Engineer: The target is a ParB/Sulfiredoxin domain-containing protein from Enterobacteriaceae. Its helical surface mixes greasy side chains with charged ones, so how does a binder cover the first without stranding the second? Ours is a 63-residue minibinder.

Target: MKDDHGILMPVALNQLRAFDLNPRLTKNPEYDEIKESIRNRGLDYPPQITQRPGESFYIIANGGNTRLAILNELWLETHDKKYWNIVCHFWKWHTDWSIEEGNLHCLLGHLVENDKRGSLTFIERALGVQSAINLYQSIRGSSQRDCSGQVILATVLQ

Starting binder: GLEKAKKELAKIGVNFDLDPNFPVMREVLRKHPDADLDDPKDLEIINDAYKDETIRFIKKDLQ

Folding the sequences together gives this model.
Amino acid sequence: MKDDHGILMPVALNQLRAFDLNPRLTKNPEYDEIKESIRNRGLDYPPQITQRPGESFYIIANGGNTRLAILNELWLETHDKKYWNIVCHFWKWHTDWSIEEGNLHCLLGHLVENDKRGSLTFIERALGVQSAINLYQSIRGSSQRDCSGQVILATVLQ
Amino acid sequence: GLEKAKKELAKIGVNFDLDPNFPVMREVLRKHPDADLDDPKDLEIINDAYKDETIRFIKKDLQ
């Protein structure tokens, strides 16, 4: 995040929401393995979160929608407070961001995080990159996006 | 080169405009000067490189 060092803070589980533009369309194939790891060892690193202006809840900003879903399941199964009080790394939604710009920051974070693990399918990654181009065009304008979008779509549909 | 790539992409309906504010395809084609865009394997390589460069460029621009 631009010019933001972020802070670690505890957040109640019911204040967290998944990122709604998440490029993942299918269940994470490692879901059960991640769930068992969290049950046995907790989270390996804090969820990355931010808060859009005017919202009373926080959104996952940089990968972690799967971990959020798992935490909700484990809370419902156990009612153990370790699944309720979650230490998160909060990044400020800058006051100069439009909704599109902040969403683009989050989408890029989800794309980069999932790219290293190969966890997105070819189609999911293509659609995620197309969404990023669309948001970027909304923010800055570019004629190149229309041509490039056609190249990506042609590859996906073949 | 670049002019050949423009012609090949135009054949499949891709209008390749060198937008100085979004130079992603220019950079991809510069890095792959021998790509044969009539070859589906090379087109897939270019498309994959375009996705990677798009993420890199937008991320840098937003910093």

Analyst: That depends on the position. Every structure and outcome here is computed, with no experimental check.

Engineer: The binder's Leu62, in helix 3, rests against target Leu104 and His105. Does L62V compromise binding?

Analyst: Yes, severely, by prediction. No reliable bound arrangement emerges; valine may be too short for that patch.

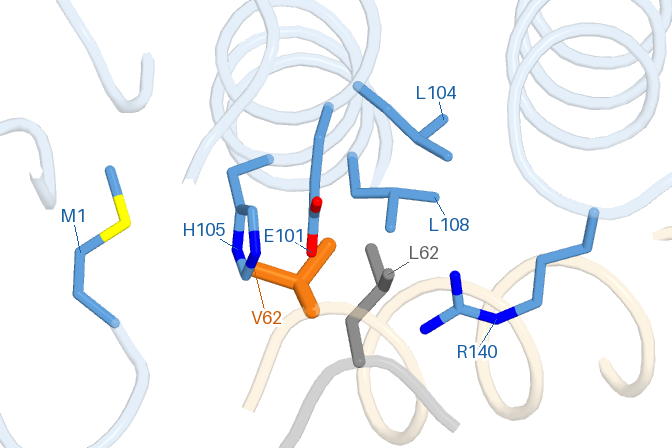
L62V overlaid on the parent's pose near target Leu104 and His105, with the old side chain gray, the new orange and target residues blue. Dashes in these pictures mark polar contacts in a single prediction; the discussion ignores those that don't recur across predictions.

Engineer: Loop residue Asp17 grazes target Gln144, while Asp52 in helix 3 pairs with target Arg125, near the like-charged Asp115. Do D17E and D52F make the binder stickier?

Analyst: No, predicted stickiness drops, and the placement is uncertain. Phenylalanine cannot form that salt bridge, but either mutation could be responsible.

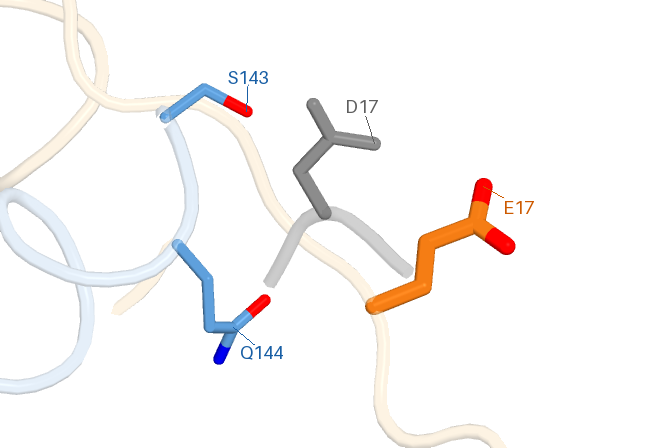
D17E overlaid on the parent's pose beside target Ser143 and Gln144.

Engineer: In helix 3, Asp48 brushes target Phe122, and Lys51 lies against target Arg125, Ala126 and Val129. Tell me whether D48N with K51M binds better or worse.

Analyst: Far better in the prediction, so this becomes the parent. Met51 keeps lysine's contacts and adds target Phe122 and Ile152, while Asn48 stays peripheral. Removing a positive charge from a greasy patch beside arginine plausibly helps, though the mutations aren't separated.

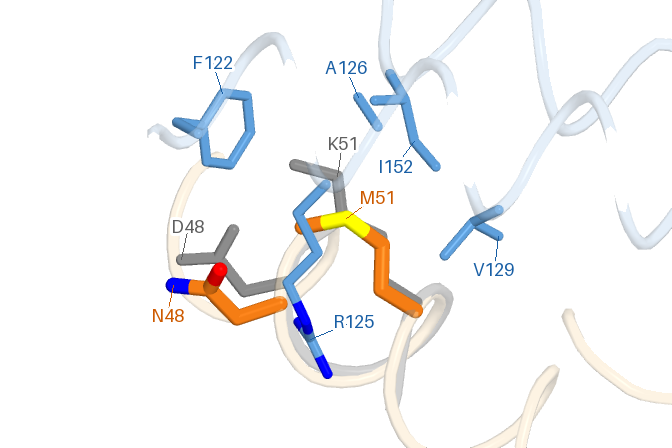
K51M and D48N with target Phe122, Arg125, Ala126, Val129 and Ile152.

Engineer: Loop residue Asn15 skims target Cys147 and Gln150. Will N15S let the binder engage more strongly?

Analyst: No, about as strongly, as modelled. Serine makes no lasting contact, suggesting those light touches matter little. The parent stays.

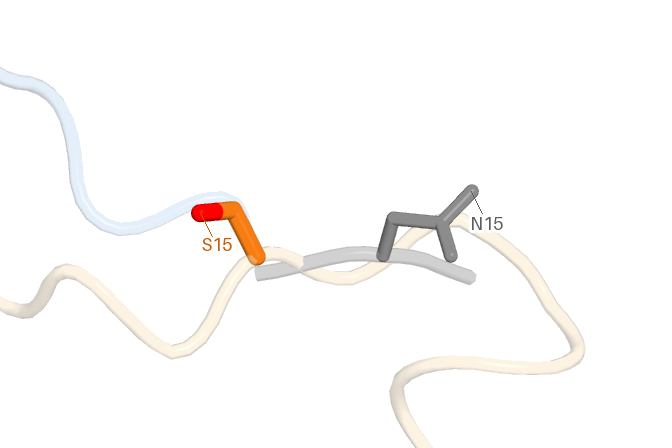
N15S, with no target residue close enough to draw.

Engineer: Leu9 in helix 1 meets target Val151. If we swap in L9D, does the binder hold on differently?

Analyst: Not really; the predicted hold is unchanged, and we keep leucine. Aspartate leaves the interface, but the binder resettles with its Ile12 on target Ile123 and its Val14 and Phe16 on target Ala126, perhaps compensating.

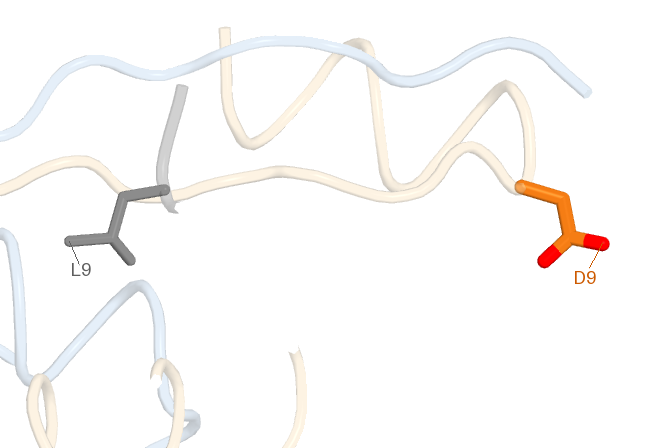
L9D, with the old binder overlaid on the new pose and no target residue near enough to draw.

Engineer: Loop residue Val14 touches target Gln150 and Val151. Leu62 contacts target Leu104 and His105, its backbone bonding to target Lys2. Do V14M and L62E compromise binding?

Analyst: Yes, predicted binding falls sharply. Met14 finds target Ser148 and Val151, while Glu62 only grazes target Leu104 and Leu108. A carboxylate probably suits those leucines poorly, though Met14 may share the blame.

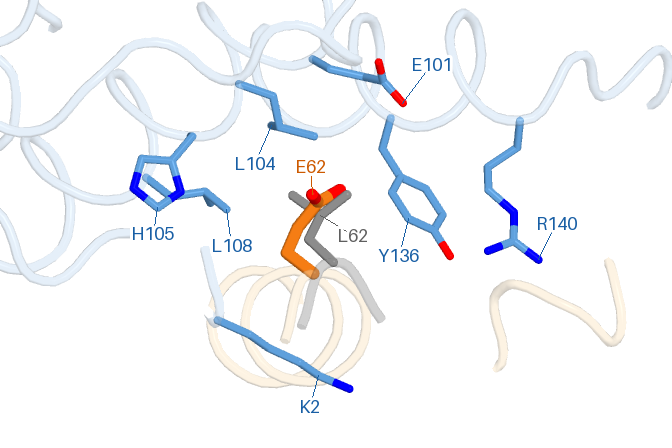
L62E near target Leu104, His105 and Leu108.

Engineer: Met51 spans target Phe122, Arg125, Ala126, Val129 and Ile152. Does M51D make the binder stickier?

Analyst: No, far less sticky by prediction. The binder moves, and Asp51 gains a salt bridge to target Arg125 and a hydrogen bond to Gln150, but keeps only Val129 of the nonpolar contacts. Polar bonds apparently cannot replace that greasy coverage.

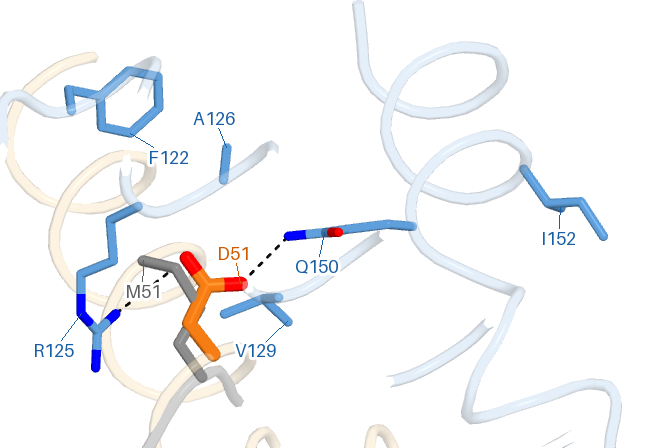
M51D among target Phe122, Arg125, Val129 and Gln150.

Engineer: Loop residue Phe16 leans on target Cys147, and Asp52 still pairs with target Arg125. Is F16H with D52N better or worse?

Analyst: Neither; computed binding is about equal, so the parent stands. In a shifted arrangement, His16 brushes target Ser148 and Asn52 hydrogen-bonds to target Arg125. Easing repulsion from target Asp115 might offset the lost salt bridge.

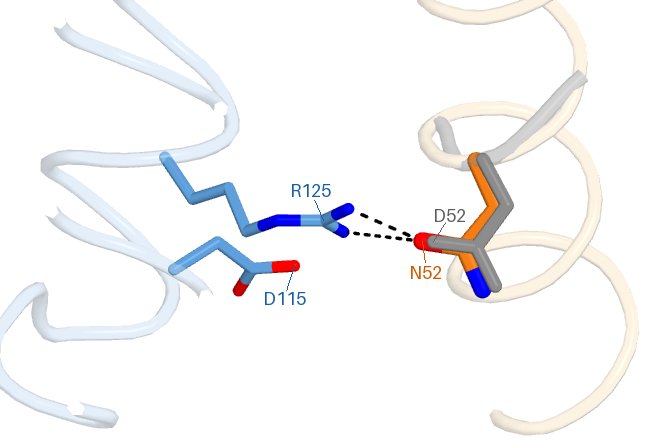
D52N beside target Asp115 and Arg125.

Engineer: Leu9 contacts target Val151, and loop residue Asp19 contacts target Gln144. Will L9M with D19Y engage more strongly?

Analyst: No, much less strongly in the prediction. Met9 reaches target Ile152 and Tyr19 meets target Asp146 and Cys147, while the binder's Tyr50 loses its hydrogen bond to target Ser148. These contacts don't clearly explain so large a drop.

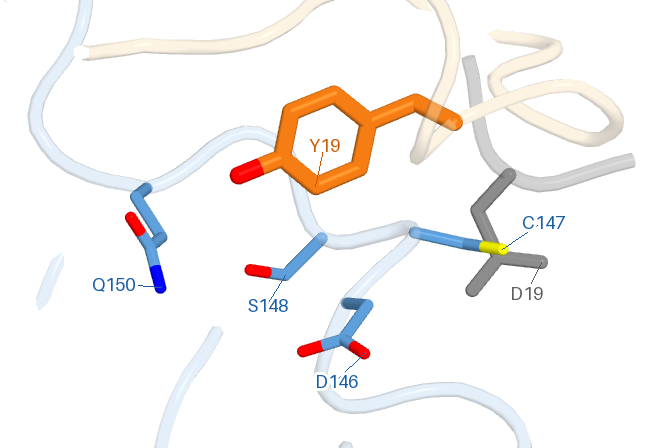
D19Y near target Asp146 and Cys147, with the old binder overlaid on the new pose.

Engineer: Thr54 in helix 3 sits against target Val129 and Ile133. Does T54S change the hold?

Analyst: Not really, as modelled, so threonine stays. Serine retains only Ile133, which the binder's Ile58 now also touches, possibly making up for the missing methyl group.

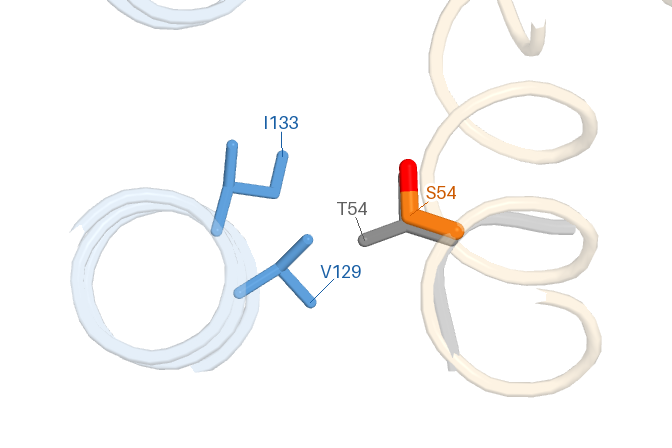
T54S with target Val129 and Ile133.

Engineer: Loop residue Phe22 lies against target Tyr136 and Asp146. Does F22H compromise binding?

Analyst: No, it's a predicted improvement and the new parent. His22 nestles against target Val156 and hydrogen-bonds to its backbone, which a phenyl ring cannot do. The binder also repositions, bringing its Leu9, Ile12 and Val14 onto target Phe122, Ile123 and Ala126, respectively. Both effects may contribute.

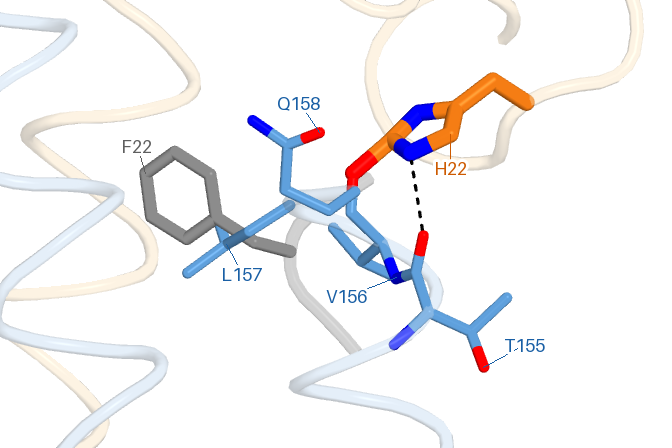
F22H near target Val156 and Leu157, with the old binder overlaid on the new pose.

Engineer: Val24 in helix 2 just reaches target Val156. Does V24I make the binder stickier?

Analyst: No, predicted stickiness is about equal, and valine stays. Isoleucine merely grazes target Leu157, so the extra carbon probably buries little.

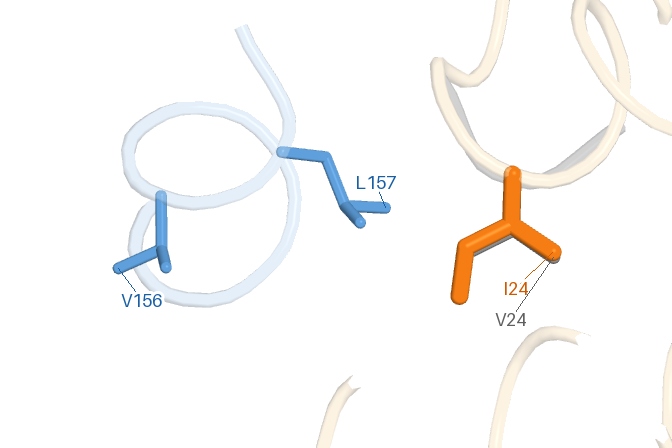
V24I beside target Val156 and Leu157.

Engineer: Leu62 still rests on target Leu104 and His105. Tell me whether L62Y binds better or worse.

Analyst: Far worse, by prediction. Tyrosine touches target Glu101 and Leu104 but loses His105. Since smaller valine also fares badly, leucine's shape seems to matter.

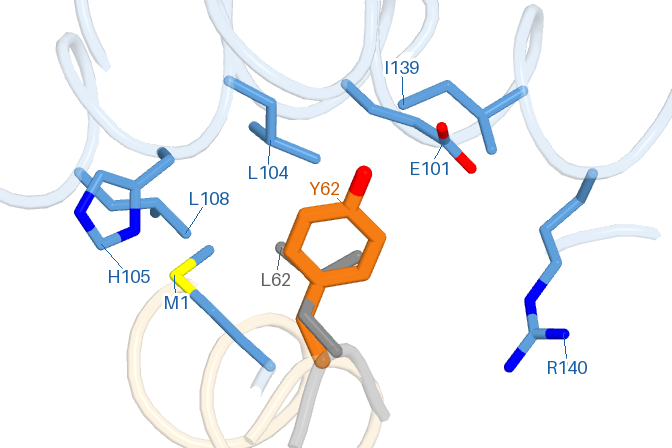
L62Y near target Glu101, Leu104 and His105.

Engineer: In this parent, Phe16 covers target Ala126, Val129, Gln130 and Ile133. Will F16E engage more strongly?

Analyst: No, predicted engagement is much weaker. Glutamate finds no stable partner, and the binder shifts, pulling its Leu9, Ile12 and Val14 from target Phe122, Ile123 and Leu127. Burying a charge on that largely nonpolar patch is probably too costly.

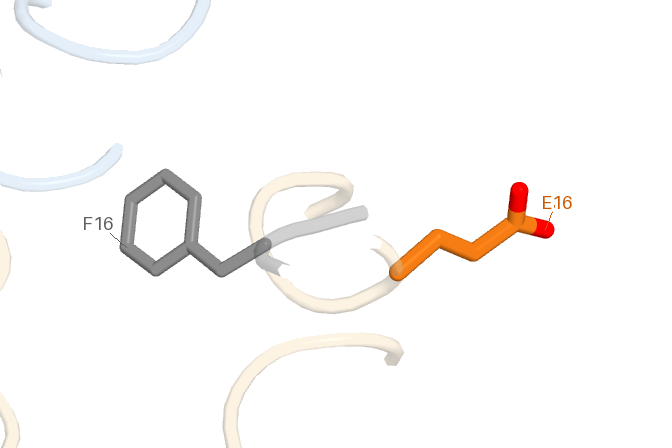
F16E, with the old binder overlaid on the new pose and no target residue near enough to draw.

Engineer: Val14 now sits against target Ala126 and Leu127. With V14L, does the binder hold on differently?

Analyst: Yes, it is predicted to lose much of its hold. Leucine keeps those contacts and adds target Gln130, yet the binder moves. Extra bulk may disturb the fit, though the contacts alone don't show why.

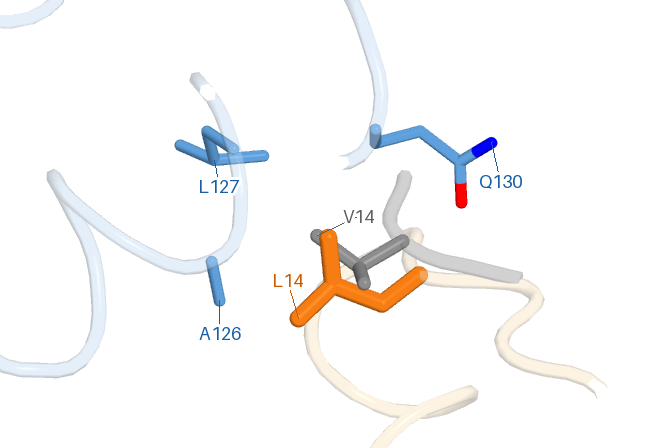
V14L with target Ala126, Leu127 and Gln130.

Engineer: The backbone of Asn15 now hydrogen-bonds to target Gln130. Does N15K compromise binding?

Analyst: Yes, predicted binding weakens. Lysine only skims target Ile152, that bond disappears, and the binder's Leu9, Ile12 and Val14 lose contacts as it resettles. Serine was tolerated before this bond existed, so the cost may lie in disturbing the present loop arrangement.

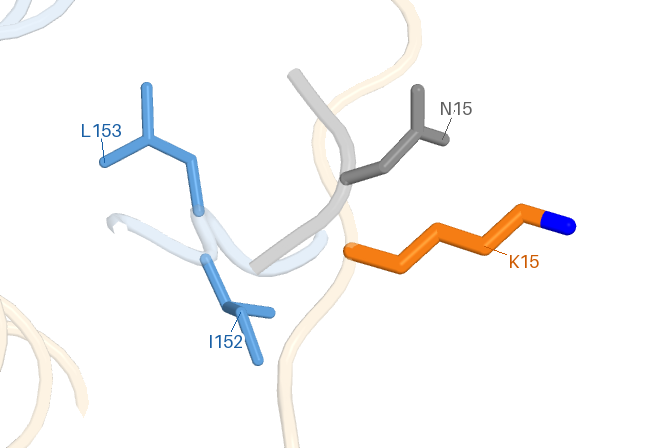
N15K near target Ile152 and Leu153, with the old binder overlaid on the new pose.

Engineer: Phe16 covers the patch around target Val129, and Leu62 meets target Leu104 and His105. Do F16Y and L62A make the binder stickier?

Analyst: No, far less sticky as modelled. The binder shifts; Tyr16 touches target Ile133 and hydrogen-bonds to the backbone of target Ala126, while Ala62 scarcely reaches target His105. Both seem to sacrifice nonpolar contact, so neither can be blamed alone.

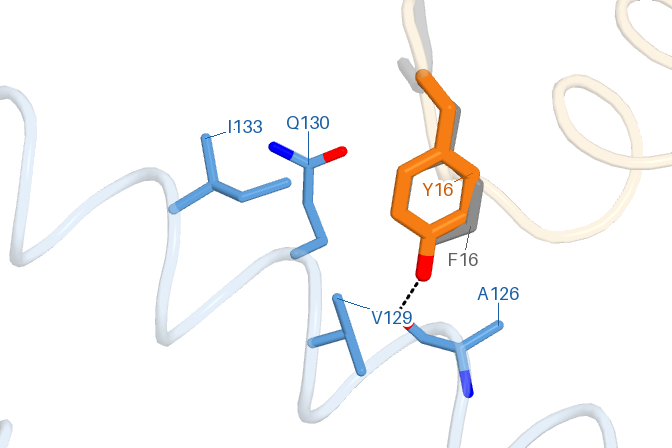
F16Y among target Ala126, Val129, Gln130 and Ile133.

Engineer: Starting again from Phe16 on that same patch, is F16V better or worse?

Analyst: Far worse in the prediction. Valine keeps no consistent contact, the binder slides, and its Asn15 loses the bond to target Gln130. Greasiness alone seems insufficient without the ring's reach. Histidine was tolerated, alongside D52N, but before this residue occupied the patch.

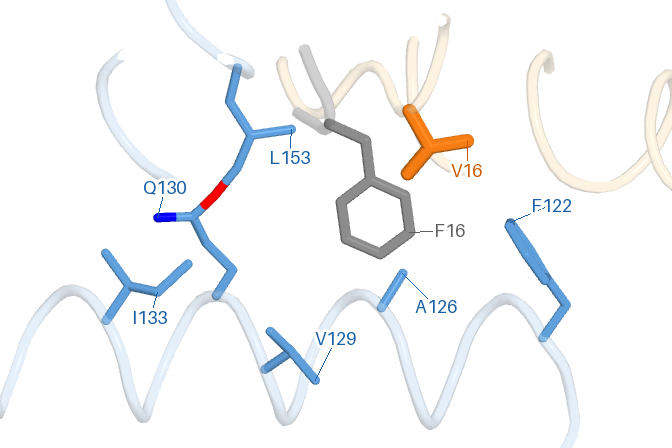
F16V near target Ala126, Val129, Gln130 and Ile133.

Engineer: Which design comes out best overall?

Analyst: The one carrying D48N, K51M and F22H. Its predicted binding is far better than the start's, with a confidently modelled interface.

Final binder: GLEKAKKELAKIGVNFDLDPNHPVMREVLRKHPDADLDDPKDLEIINNAYMDETIRFIKKDLQ

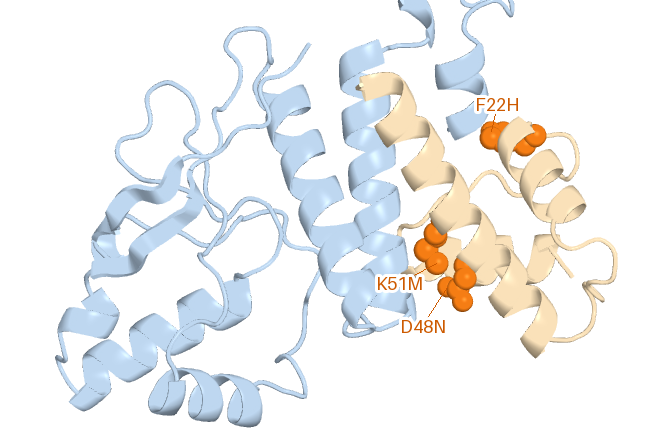
The final complex, with the target pale blue, the binder pale orange and side chains differing from the start as orange spheres.

Engineer: So what does this target want from a binder?

Analyst: The predictions favor closely fitted nonpolar side chains: Met51 across target Phe122, Ala126 and Val129, Phe16 over target Val129 and Ile133, compact Val14 against target Leu127, and Leu62 at target Leu104 and His105. They also favor His22, which can hydrogen-bond to the backbone of target Val156.

The binder's Ile58 contacts target Leu104, Leu108 and Tyr136, and its Asp61 pairs with target Arg140, though neither is varied here. Binder positions 24 and 54 tolerate small changes, and 52 appears to accept a neutral hydrogen-bonding partner for target Arg125.

The predictions argue against acidic residues at binder positions 16 and 51, lysine at 15, extra bulk at 14, and either shrinking or enlarging Leu62.